Mutating a nanobody against V-type ATP synthase subunit F

The surface our nanobody covers is a strand, the helix beside it and the nearby loops on subunit F of the V-type ATP synthase from a Candidatus Bathyarchaeota archaeon. Every structure and every effect on binding described here comes from computation, and none from experiment.

Target: MPGRIVVIADEETCTLFRLAGIGETYSVADPGEARRIVEQLEKGEDYILALVSERIASSMEGFEDLAVNLKMVTLIAFPDRRGAPTKATDTLREIVKRAIGFEVAV

Starting nanobody: QVQLVESGGGSVQPGESLRLSCQASGRTFSSLNMAWYRQAPGKQRELVARIYNNGLPIYGDSAWGRFTISRDNTRNTVYLQMTSLNVEDTAVYYCNGDERRGRGPGERDDYWGRGTQVTVSS

A model of the two together, with the target as the first chain:
């Protein structure tokens, strides 16, 4: 299903995703800001895969409850070190697979 | 070190529009996440809008649908276009710059302007 991929992480991680071709990045340090971003994305008309760094996701109170109640946004927590792109030429499929640890239709 | 100077505040009537500007001086404006906050008398400061260094915006609840934040990295300027103003929008509006590139928690490296007054009254 076509949709948008966004990244919510620290700036260093967001830079790696931008270099790999994912331009919709939100560099945050505050889980409240991350929640606001997710809620605002949910109000849009696009289906969104939101890759949230594990560090930020673990700081968000009620992350699991939020994730299951969203209709437009799919939240996926990813390991900050192992889930980030390693090269600017990584394909979208490879980036998503690395971020969540298995292949996902994108 | 970044200095931020707001302009464009003033008095308007309900329903009118106003455009705020924030001029940044110093290095690396294009790497900052920029924001507008506001504080009315007796209330806590609240986020109005933020625009990330890649140009993507988010809005506080009071601004959604009425305000638009934008940036011009060639002029080192961030804007807040406010429409459909009401008396509840009366506040001092502050420009904020966030230099959190590559930083972890402990995040008090924000830059703030002095603020510009917006007054909406009939």
């Amino acid at each position: 299903m076509p949709g948008r991929i966004v990244v919510i992480a620290d700036e260093e991680t967001c830079t790696l995703f931008r270099l790999a071709g994912i331009g919709e990045t939100y560099s945050v340090a505050d889980p409240g800001e991350a929640r606001r971003i997710v809620e605002q994305l949910e109000k849009g008309e696009d289906y969104i895969l939101a890759l949230v760094s594990e560090r930020i996701a673990s700081s968000m109170e009620g992350f699991e409850d939020l994730a299951v109640n969203l209709k437009m946004v799919t939240l996926i927590a990813f390991p900050d070190r192992r889930g980030a792109p390693t090269k600017a030429t990584d394909t979208l499929r490879e980036i998503v697979k690395r971020a969540i640890g298995f292949e996902v239709a994108v | 070190q970044v200095q931020l100077v707001e302009s464009g505040g003033g008095s308007v009537q309900p329903g009118e529009s106003l455009r705020l500007s924030c001029q940044a001086s110093g290095r690396t404006f294009s790497s900052l996440n920029m924001a507008w906050y506001r504080q009315a008398p007796g209330k806590q400061r609240e986020l109005v809008a933020r625009i990330y260094n890649n140009g993507l915006p988010i809005y506080g609840d009071s601004a959604w649908g009425r305000f638009t934040i934008s940036r011009d990295n060639t002029r080192n300027t961030v804007y807040l276009q406010m429409t459909s103003l009401n008396v509840e929008d009366t506040a001092v509006y502050y420009c904020n710059g966030d230099e959190r590139r590559g930083r972890g928690p402990g995040e008090r490296d924000d830059y703030w302007g002095r603020g510009t007054q917006v007054t909406v009254s009939s």

Both chains are numbered sequentially, without an antibody numbering scheme. At the start, binder N33 in CDR1 hydrogen-bonds to S27 on the target's strand, while CDR2 spans the strand, around Y26, and the helix, around E33, I37 and Q40. Mutations are always in the binder. Each candidate is built on and compared with the template, our best design so far.

1. Would N53Q/R100W/G102R help or hurt the interaction with the target? Prediction: hurt. N53 in CDR2, and R100 and G102 in CDR3, only graze the target around E11. All three replacements are larger and might crowd that edge, but the candidate has no reliable pose, so we cannot single one out.

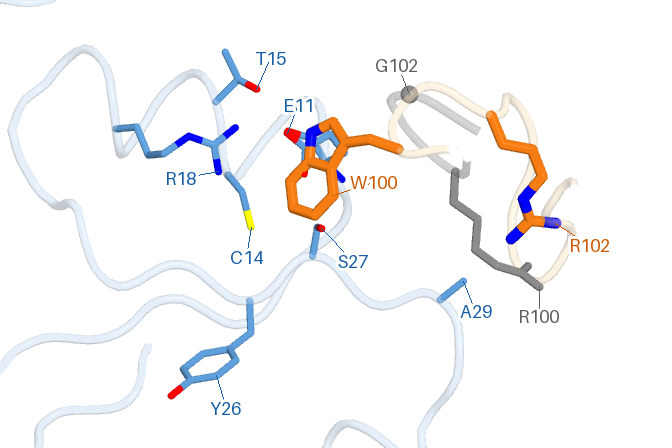
R100W and G102R laid onto the template's pose near target E11, R18 and Y26, with old side chains gray, new ones orange and target residues blue. Throughout, dashed lines are the polar contacts of just the one model drawn; the text goes by what most predictions agree on, which may be fewer bonds.

2. What does R101N do to the strength of the complex? Prediction: nothing notable. R101 in CDR3 brushes target E11, and asparagine makes no consistent contact. An arginine near a glutamate looks useful, yet this charge apparently contributes little. We keep the starting template.

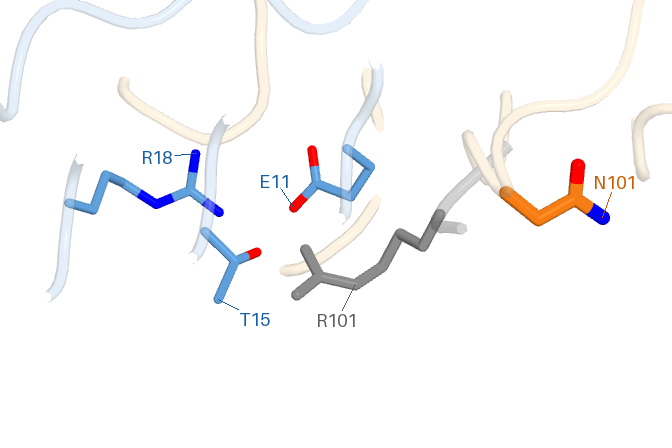
R101N with target E11, T15 and R18.

3. In the computational model, does L56R/Y59W tighten or loosen the complex? Prediction: it loosens the complex. In the template's CDR2, L56 rests against target E24 and Y26, and Y59 hydrogen-bonds through its backbone to Q40. The candidate cannot be placed with confidence. Since a backbone bond needs no particular side chain, the lost leucine is the more natural suspect.

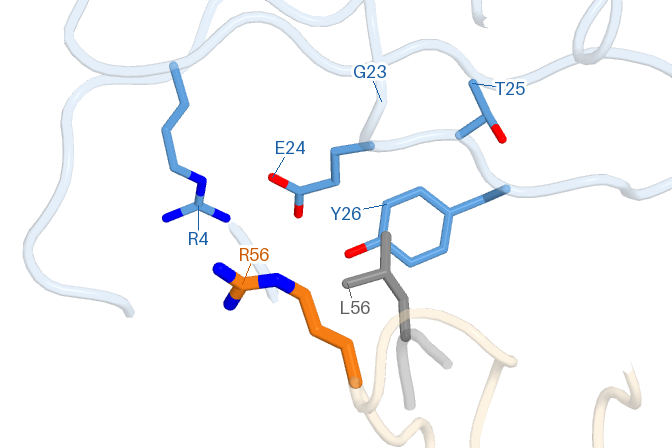
L56R beside target E24, T25 and Y26.

4. Does L56R alone improve binding, or is it a liability? Prediction: it's a liability. This mutation is enough to lower the result and leave the pose uncertain. Arginine could in principle pair with target E24, but the site seems to prefer leucine's nonpolar surface against the Y26 ring.

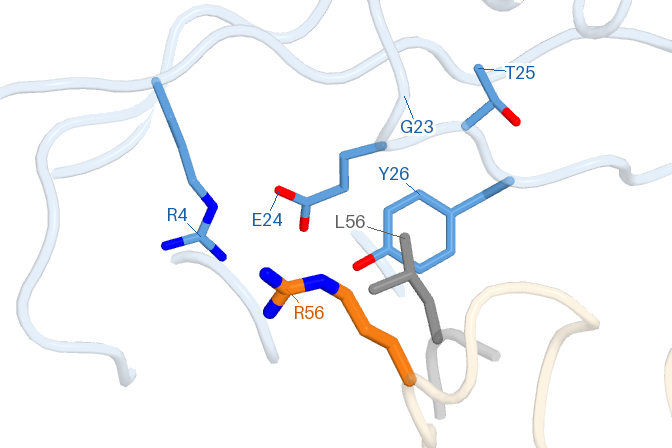
L56R with target R4, E24 and Y26.

5. What is your verdict on L56S/I58T: tighter, looser or the same binding? Prediction: much looser. L56 covers target Y26 on the strand, and I58 leans on I37 in the helix. Smaller, polar side chains probably strip away hydrophobic contact on both sides at once, although no dependable pose is available to confirm it.

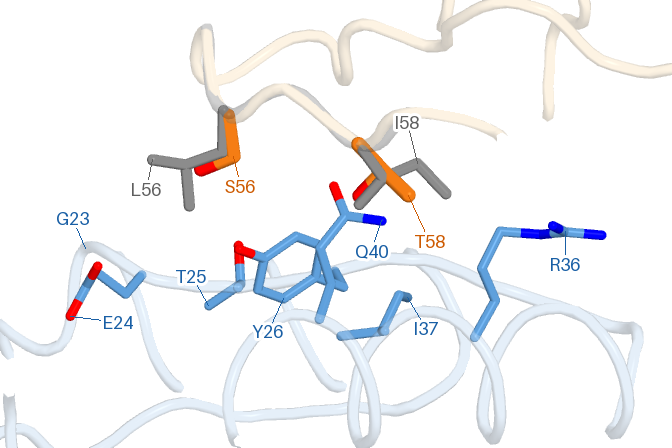
L56S and I58T laid onto the template's pose near target Y26, I37 and Q40.

6. Would N54L help or hurt the interaction? Prediction: help. N54 in CDR2 hydrogen-bonds to the backbone of target G23 and T25. Leucine gives up those bonds and lies against E24, and the pose shifts. Binder L56 leaves E24 and gains target I37, Q40 and L41, while Y59 loses its backbone bond to Q40. The benefit plausibly comes from seating L56 between strand and helix, so a mutation may do its main work through a neighbour. This candidate becomes the template.

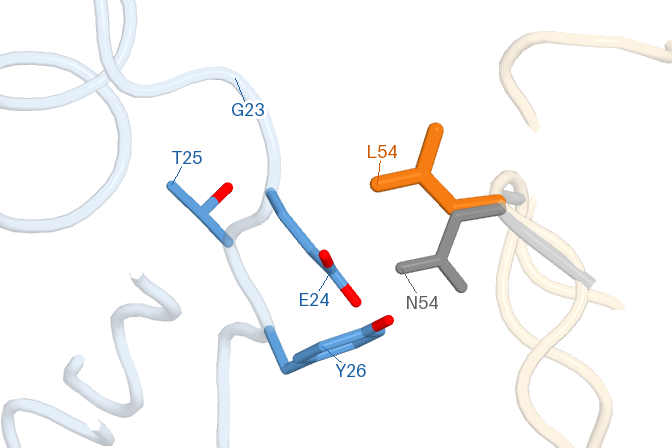
N54L near target G23, E24, T25 and Y26, with the old binder laid onto the new pose.

7. What does R103S do to the strength of the complex? Prediction: nothing notable. R103 in CDR3 has no lasting contact, and serine only skims target E12. Binder R100 also comes away from target R18, with no evident net cost. The template stays.

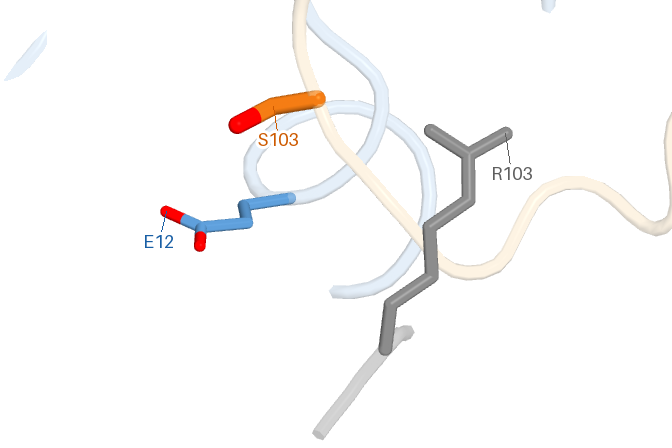
R103S near target E12, with the old binder laid onto the new pose.

8. In the model, does R50H/L56I/Y59G tighten or loosen the complex? Prediction: it loosens it greatly. In the template, R50 in CDR2 forms a salt bridge with target E33, L56 nestles among Y26, I37, Q40 and L41, and the backbone of Y59 now bonds to R36. Histidine is shorter than arginine and mostly uncharged, isoleucine branches nearer the backbone than leucine, and glycine adds flexibility. Any of these could explain why no convincing pose emerges.

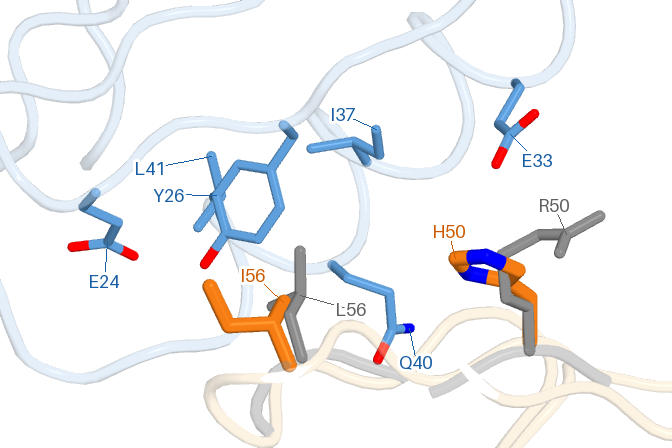
R50H and L56I laid onto the template's pose near target Y26, E33, I37 and L41.

9. Does R50L/L56F/R100N improve binding, or is it a liability? Prediction: it's a serious liability. Removing R100 should relieve its like-charge approach to target R18. But leucine at 50 cannot form the salt bridge to E33, and phenylalanine may be too broad for the space L56 fills. With the binder's placement unresolved, we cannot divide the blame.

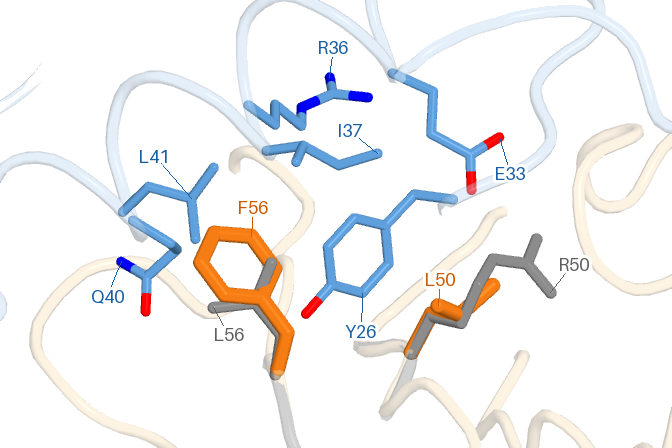
R50L and L56F laid onto the template's pose near target Y26, E33, I37 and Q40.

10. Is binding tighter, looser or the same with L56I/I58A? Prediction: far looser. I58 lies along target E33, R36 and I37, and alanine would cover little of that stretch, while isoleucine reshapes the neighbouring contact at 56. The model offers no trustworthy pose. Both replacements are nonpolar, which suggests that size and shape matter here as well as hydrophobicity.

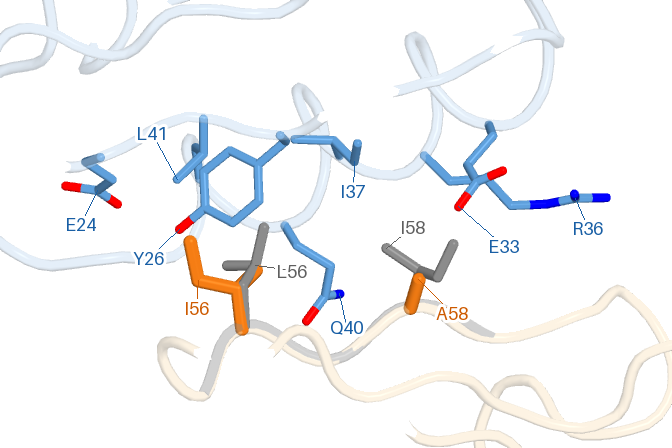
L56I and I58A laid onto the template's pose near target Y26, R36, I37 and L41.

11. Would L54Y help or hurt the interaction? Prediction: hurt, and badly. L54 sits against target E24, and with tyrosine the binder no longer finds a well-defined position. The rigid ring may be too bulky beside the strand, or its hydroxyl may be unwelcome.

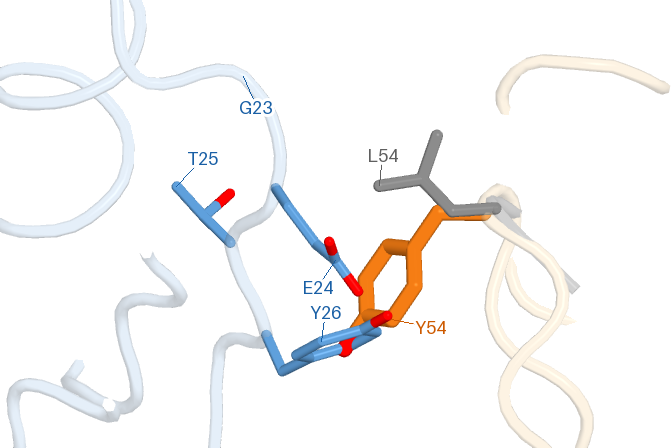
L54Y laid onto the template's pose beside target G23, E24, T25 and Y26.

12. What does G102R do to the strength of the complex? Prediction: nothing notable. G102 is at the fringe of target E11, and arginine finds no regular partner; binder R100 again parts from target R18. This hints that N53Q or R100W caused the loss in candidate 1, though the template was different then. We do not carry G102R forward.

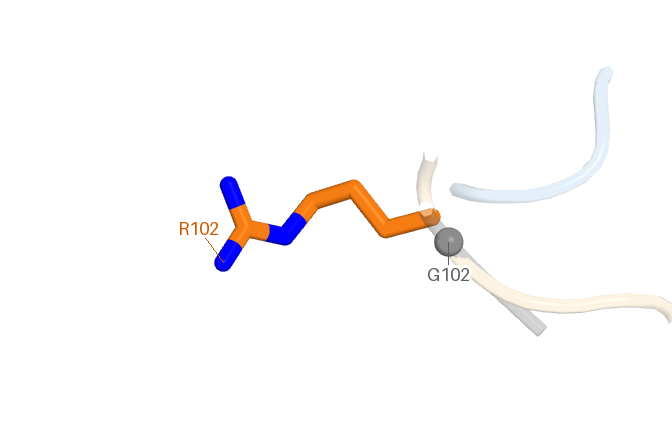
G102R, with no target residue close enough to be drawn.

13. In the model, does Y52F/G104N tighten or loosen the complex? Prediction: it tightens the complex. Phenylalanine at 52 in CDR2 keeps the ring against target Y26 and I37 but gives up tyrosine's hydrogen bond to E33. Binder P57 gains contact with target Q40, and R100 leaves R18. Position 104 in CDR3 makes no steady contact before or after, so Y52F is the likelier cause, although this pair cannot establish that. Both mutations enter the template.

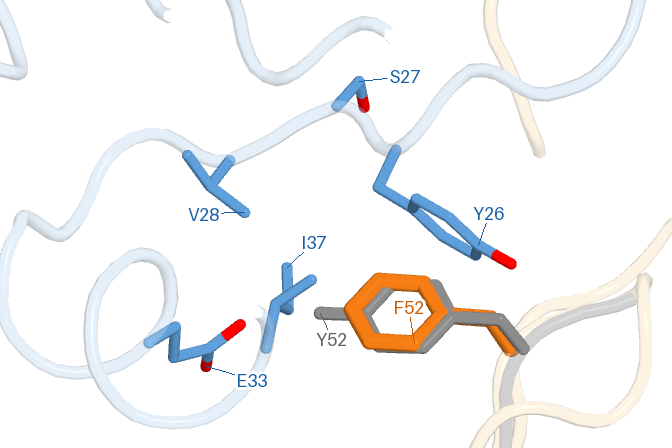
Y52F among target Y26, V28, E33 and I37.

14. Does R101P/R103S/P105D improve binding, or is it a liability? Prediction: it improves binding. Where R101 merely grazed target E11, P101 makes a backbone-to-backbone hydrogen bond with it and presses against S27 and V28. Proline has no amide hydrogen, so its carbonyl must be the acceptor, and its ring may hold CDR3 in a suitable shape. Binder L54 also reaches target Y26, and R100 loses its like-charge approach to R18. Positions 103 and 105 stay clear of the target but could influence the loop, so credit remains with the trio. All three join the template.

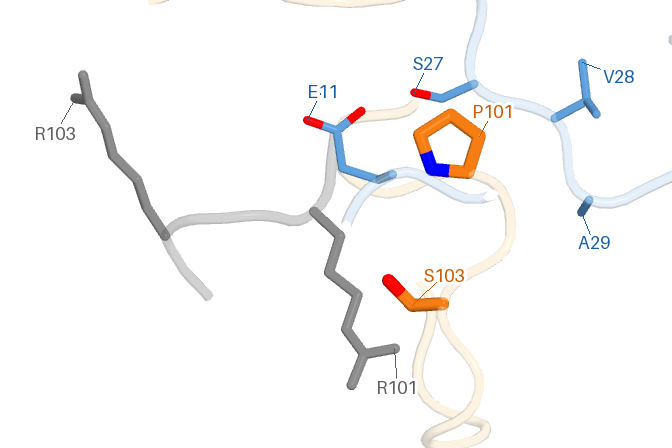
R101P and R103S near target E11, S27, V28 and A29, with the old binder laid onto the new pose.

15. What is your verdict on R50H/F52L/L54G: tighter, looser or the same? Prediction: much looser. These mutations threaten the salt bridge to target E33, remove the ring that meets Y26, V28 and I37, and delete the side chain covering E24 and Y26. No credible pose results, and the losses may well compound.

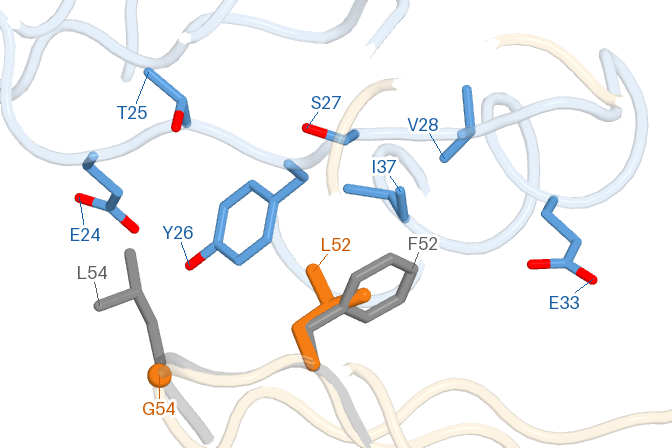
F52L and L54G laid onto the template's pose near target E24, Y26, V28 and I37.

16. Would L56P/Y59M/G102F help or hurt the interaction? Prediction: hurt, by a wide margin. Proline is unlikely to fill leucine's place among target Y26, I37, Q40 and L41, and it may distort CDR2. Methionine could keep the backbone bond from 59 to R36, while phenylalanine adds bulk where G102 just brushes D10, V28 and A29. The pose is too uncertain to separate these effects.

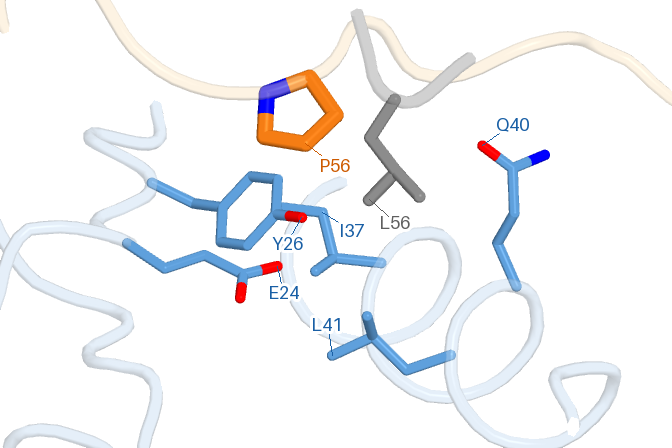
L56P with target Y26, I37, Q40 and L41.

17. What does F52Y do to the strength of the complex? Prediction: weakens it. Tyrosine restores the hydrogen bond to target E33 and still meets Y26 and I37, but it loses V28. Binder L54 also lets go of target Y26, and P101 loses its backbone bond to E11. This single reversal supports phenylalanine in the present template: accommodating the hydroxyl seems to cost more than its hydrogen bond repays.

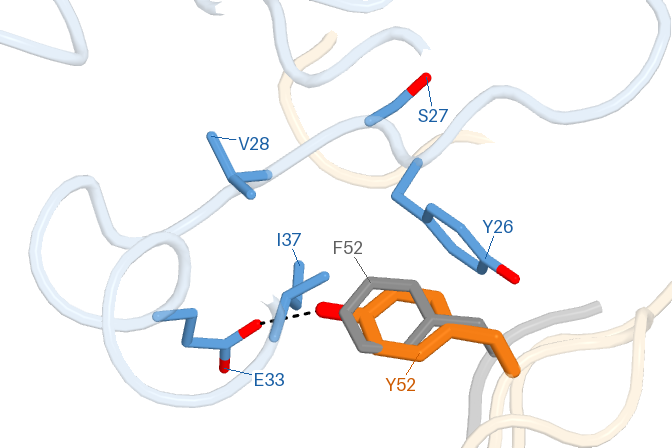
F52Y among target Y26, S27, V28, E33 and I37.

18. In the model, does L54F tighten or loosen the complex? Prediction: it loosens it sharply. Leucine lies on target E24 and Y26, whereas phenylalanine leaves the binder without a settled pose. Tyrosine fared similarly, so the aromatic ring itself, with or without a hydroxyl, is probably a poor fit.

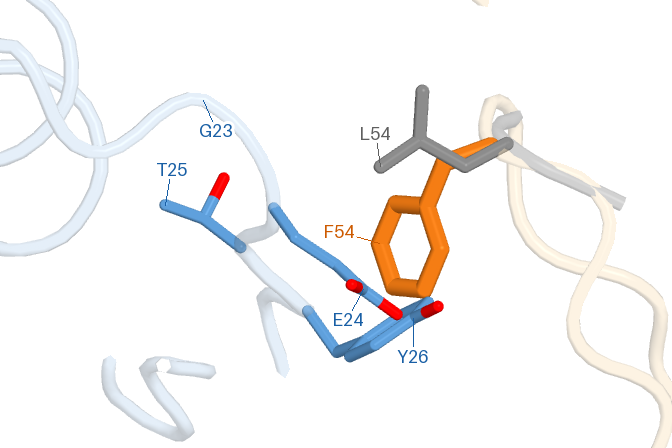
L54F laid onto the template's pose beside target E24, T25 and Y26.

19. Does F52G/L54E improve binding, or is it a liability? Prediction: it's a major liability. Glycine removes the ring from target Y26, V28 and I37, and glutamate would bring a negative charge next to target E24. Either could be costly, and we have no reliable pose to tell them apart.

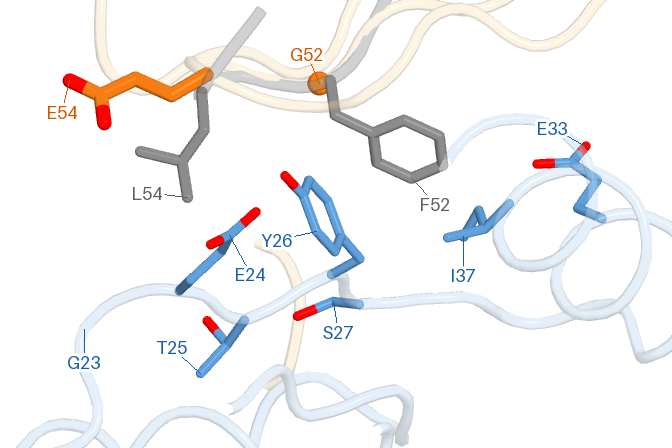
F52G and L54E laid onto the template's pose near target E24, Y26 and I37.

Our best design is candidate 14, which carries Y52F/N54L/R101P/R103S/G104N/P105D. It is predicted to bind far better than the starting nanobody, with moderate confidence in the modelled interface.

Final nanobody: QVQLVESGGGSVQPGESLRLSCQASGRTFSSLNMAWYRQAPGKQRELVARIFNLGLPIYGDSAWGRFTISRDNTRNTVYLQMTSLNVEDTAVYYCNGDERPGSNDGERDDYWGRGTQVTVSS

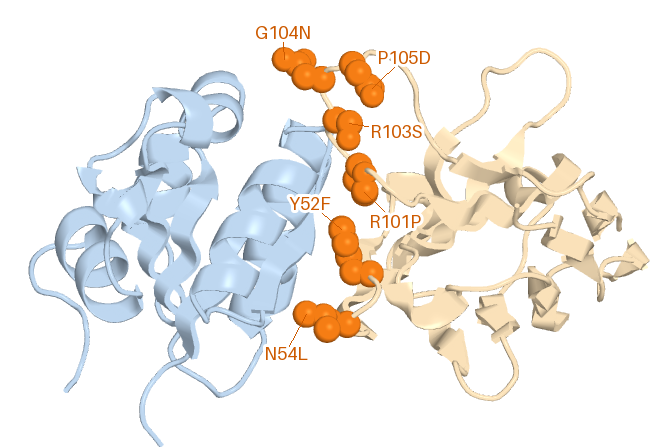
The whole final complex, with the target pale blue, the binder pale orange and the side chains that differ from the start as orange spheres.

What does this target want from a binder? The predictions favor a closely fitted nonpolar CDR2 across its strand and helix. That means phenylalanine at 52 against target Y26, V28 and I37, leucine at 54 on E24 and Y26, leucine at 56 reaching from Y26 to L41, and isoleucine at 58 along the helix. Around this core, binder R50 and framework D61 form salt bridges with target E33 and R36, P57 rests on Q40, the Y59 backbone bonds to R36, and N33 bonds to the S27 backbone. In CDR3, the favored loop has proline at 101 meeting target E11, S27 and V28, while single changes at 102 and 103 make little predicted difference.

The predictions argue against a hydroxyl on the ring at 52, an aromatic ring at 54 and arginine at 56. Replacing R50 or shrinking the nonpolar core also looks unwise, although that evidence comes only from combined mutations. On this surface, the models tend to reward well-fitted nonpolar contact even at the price of a hydrogen bond.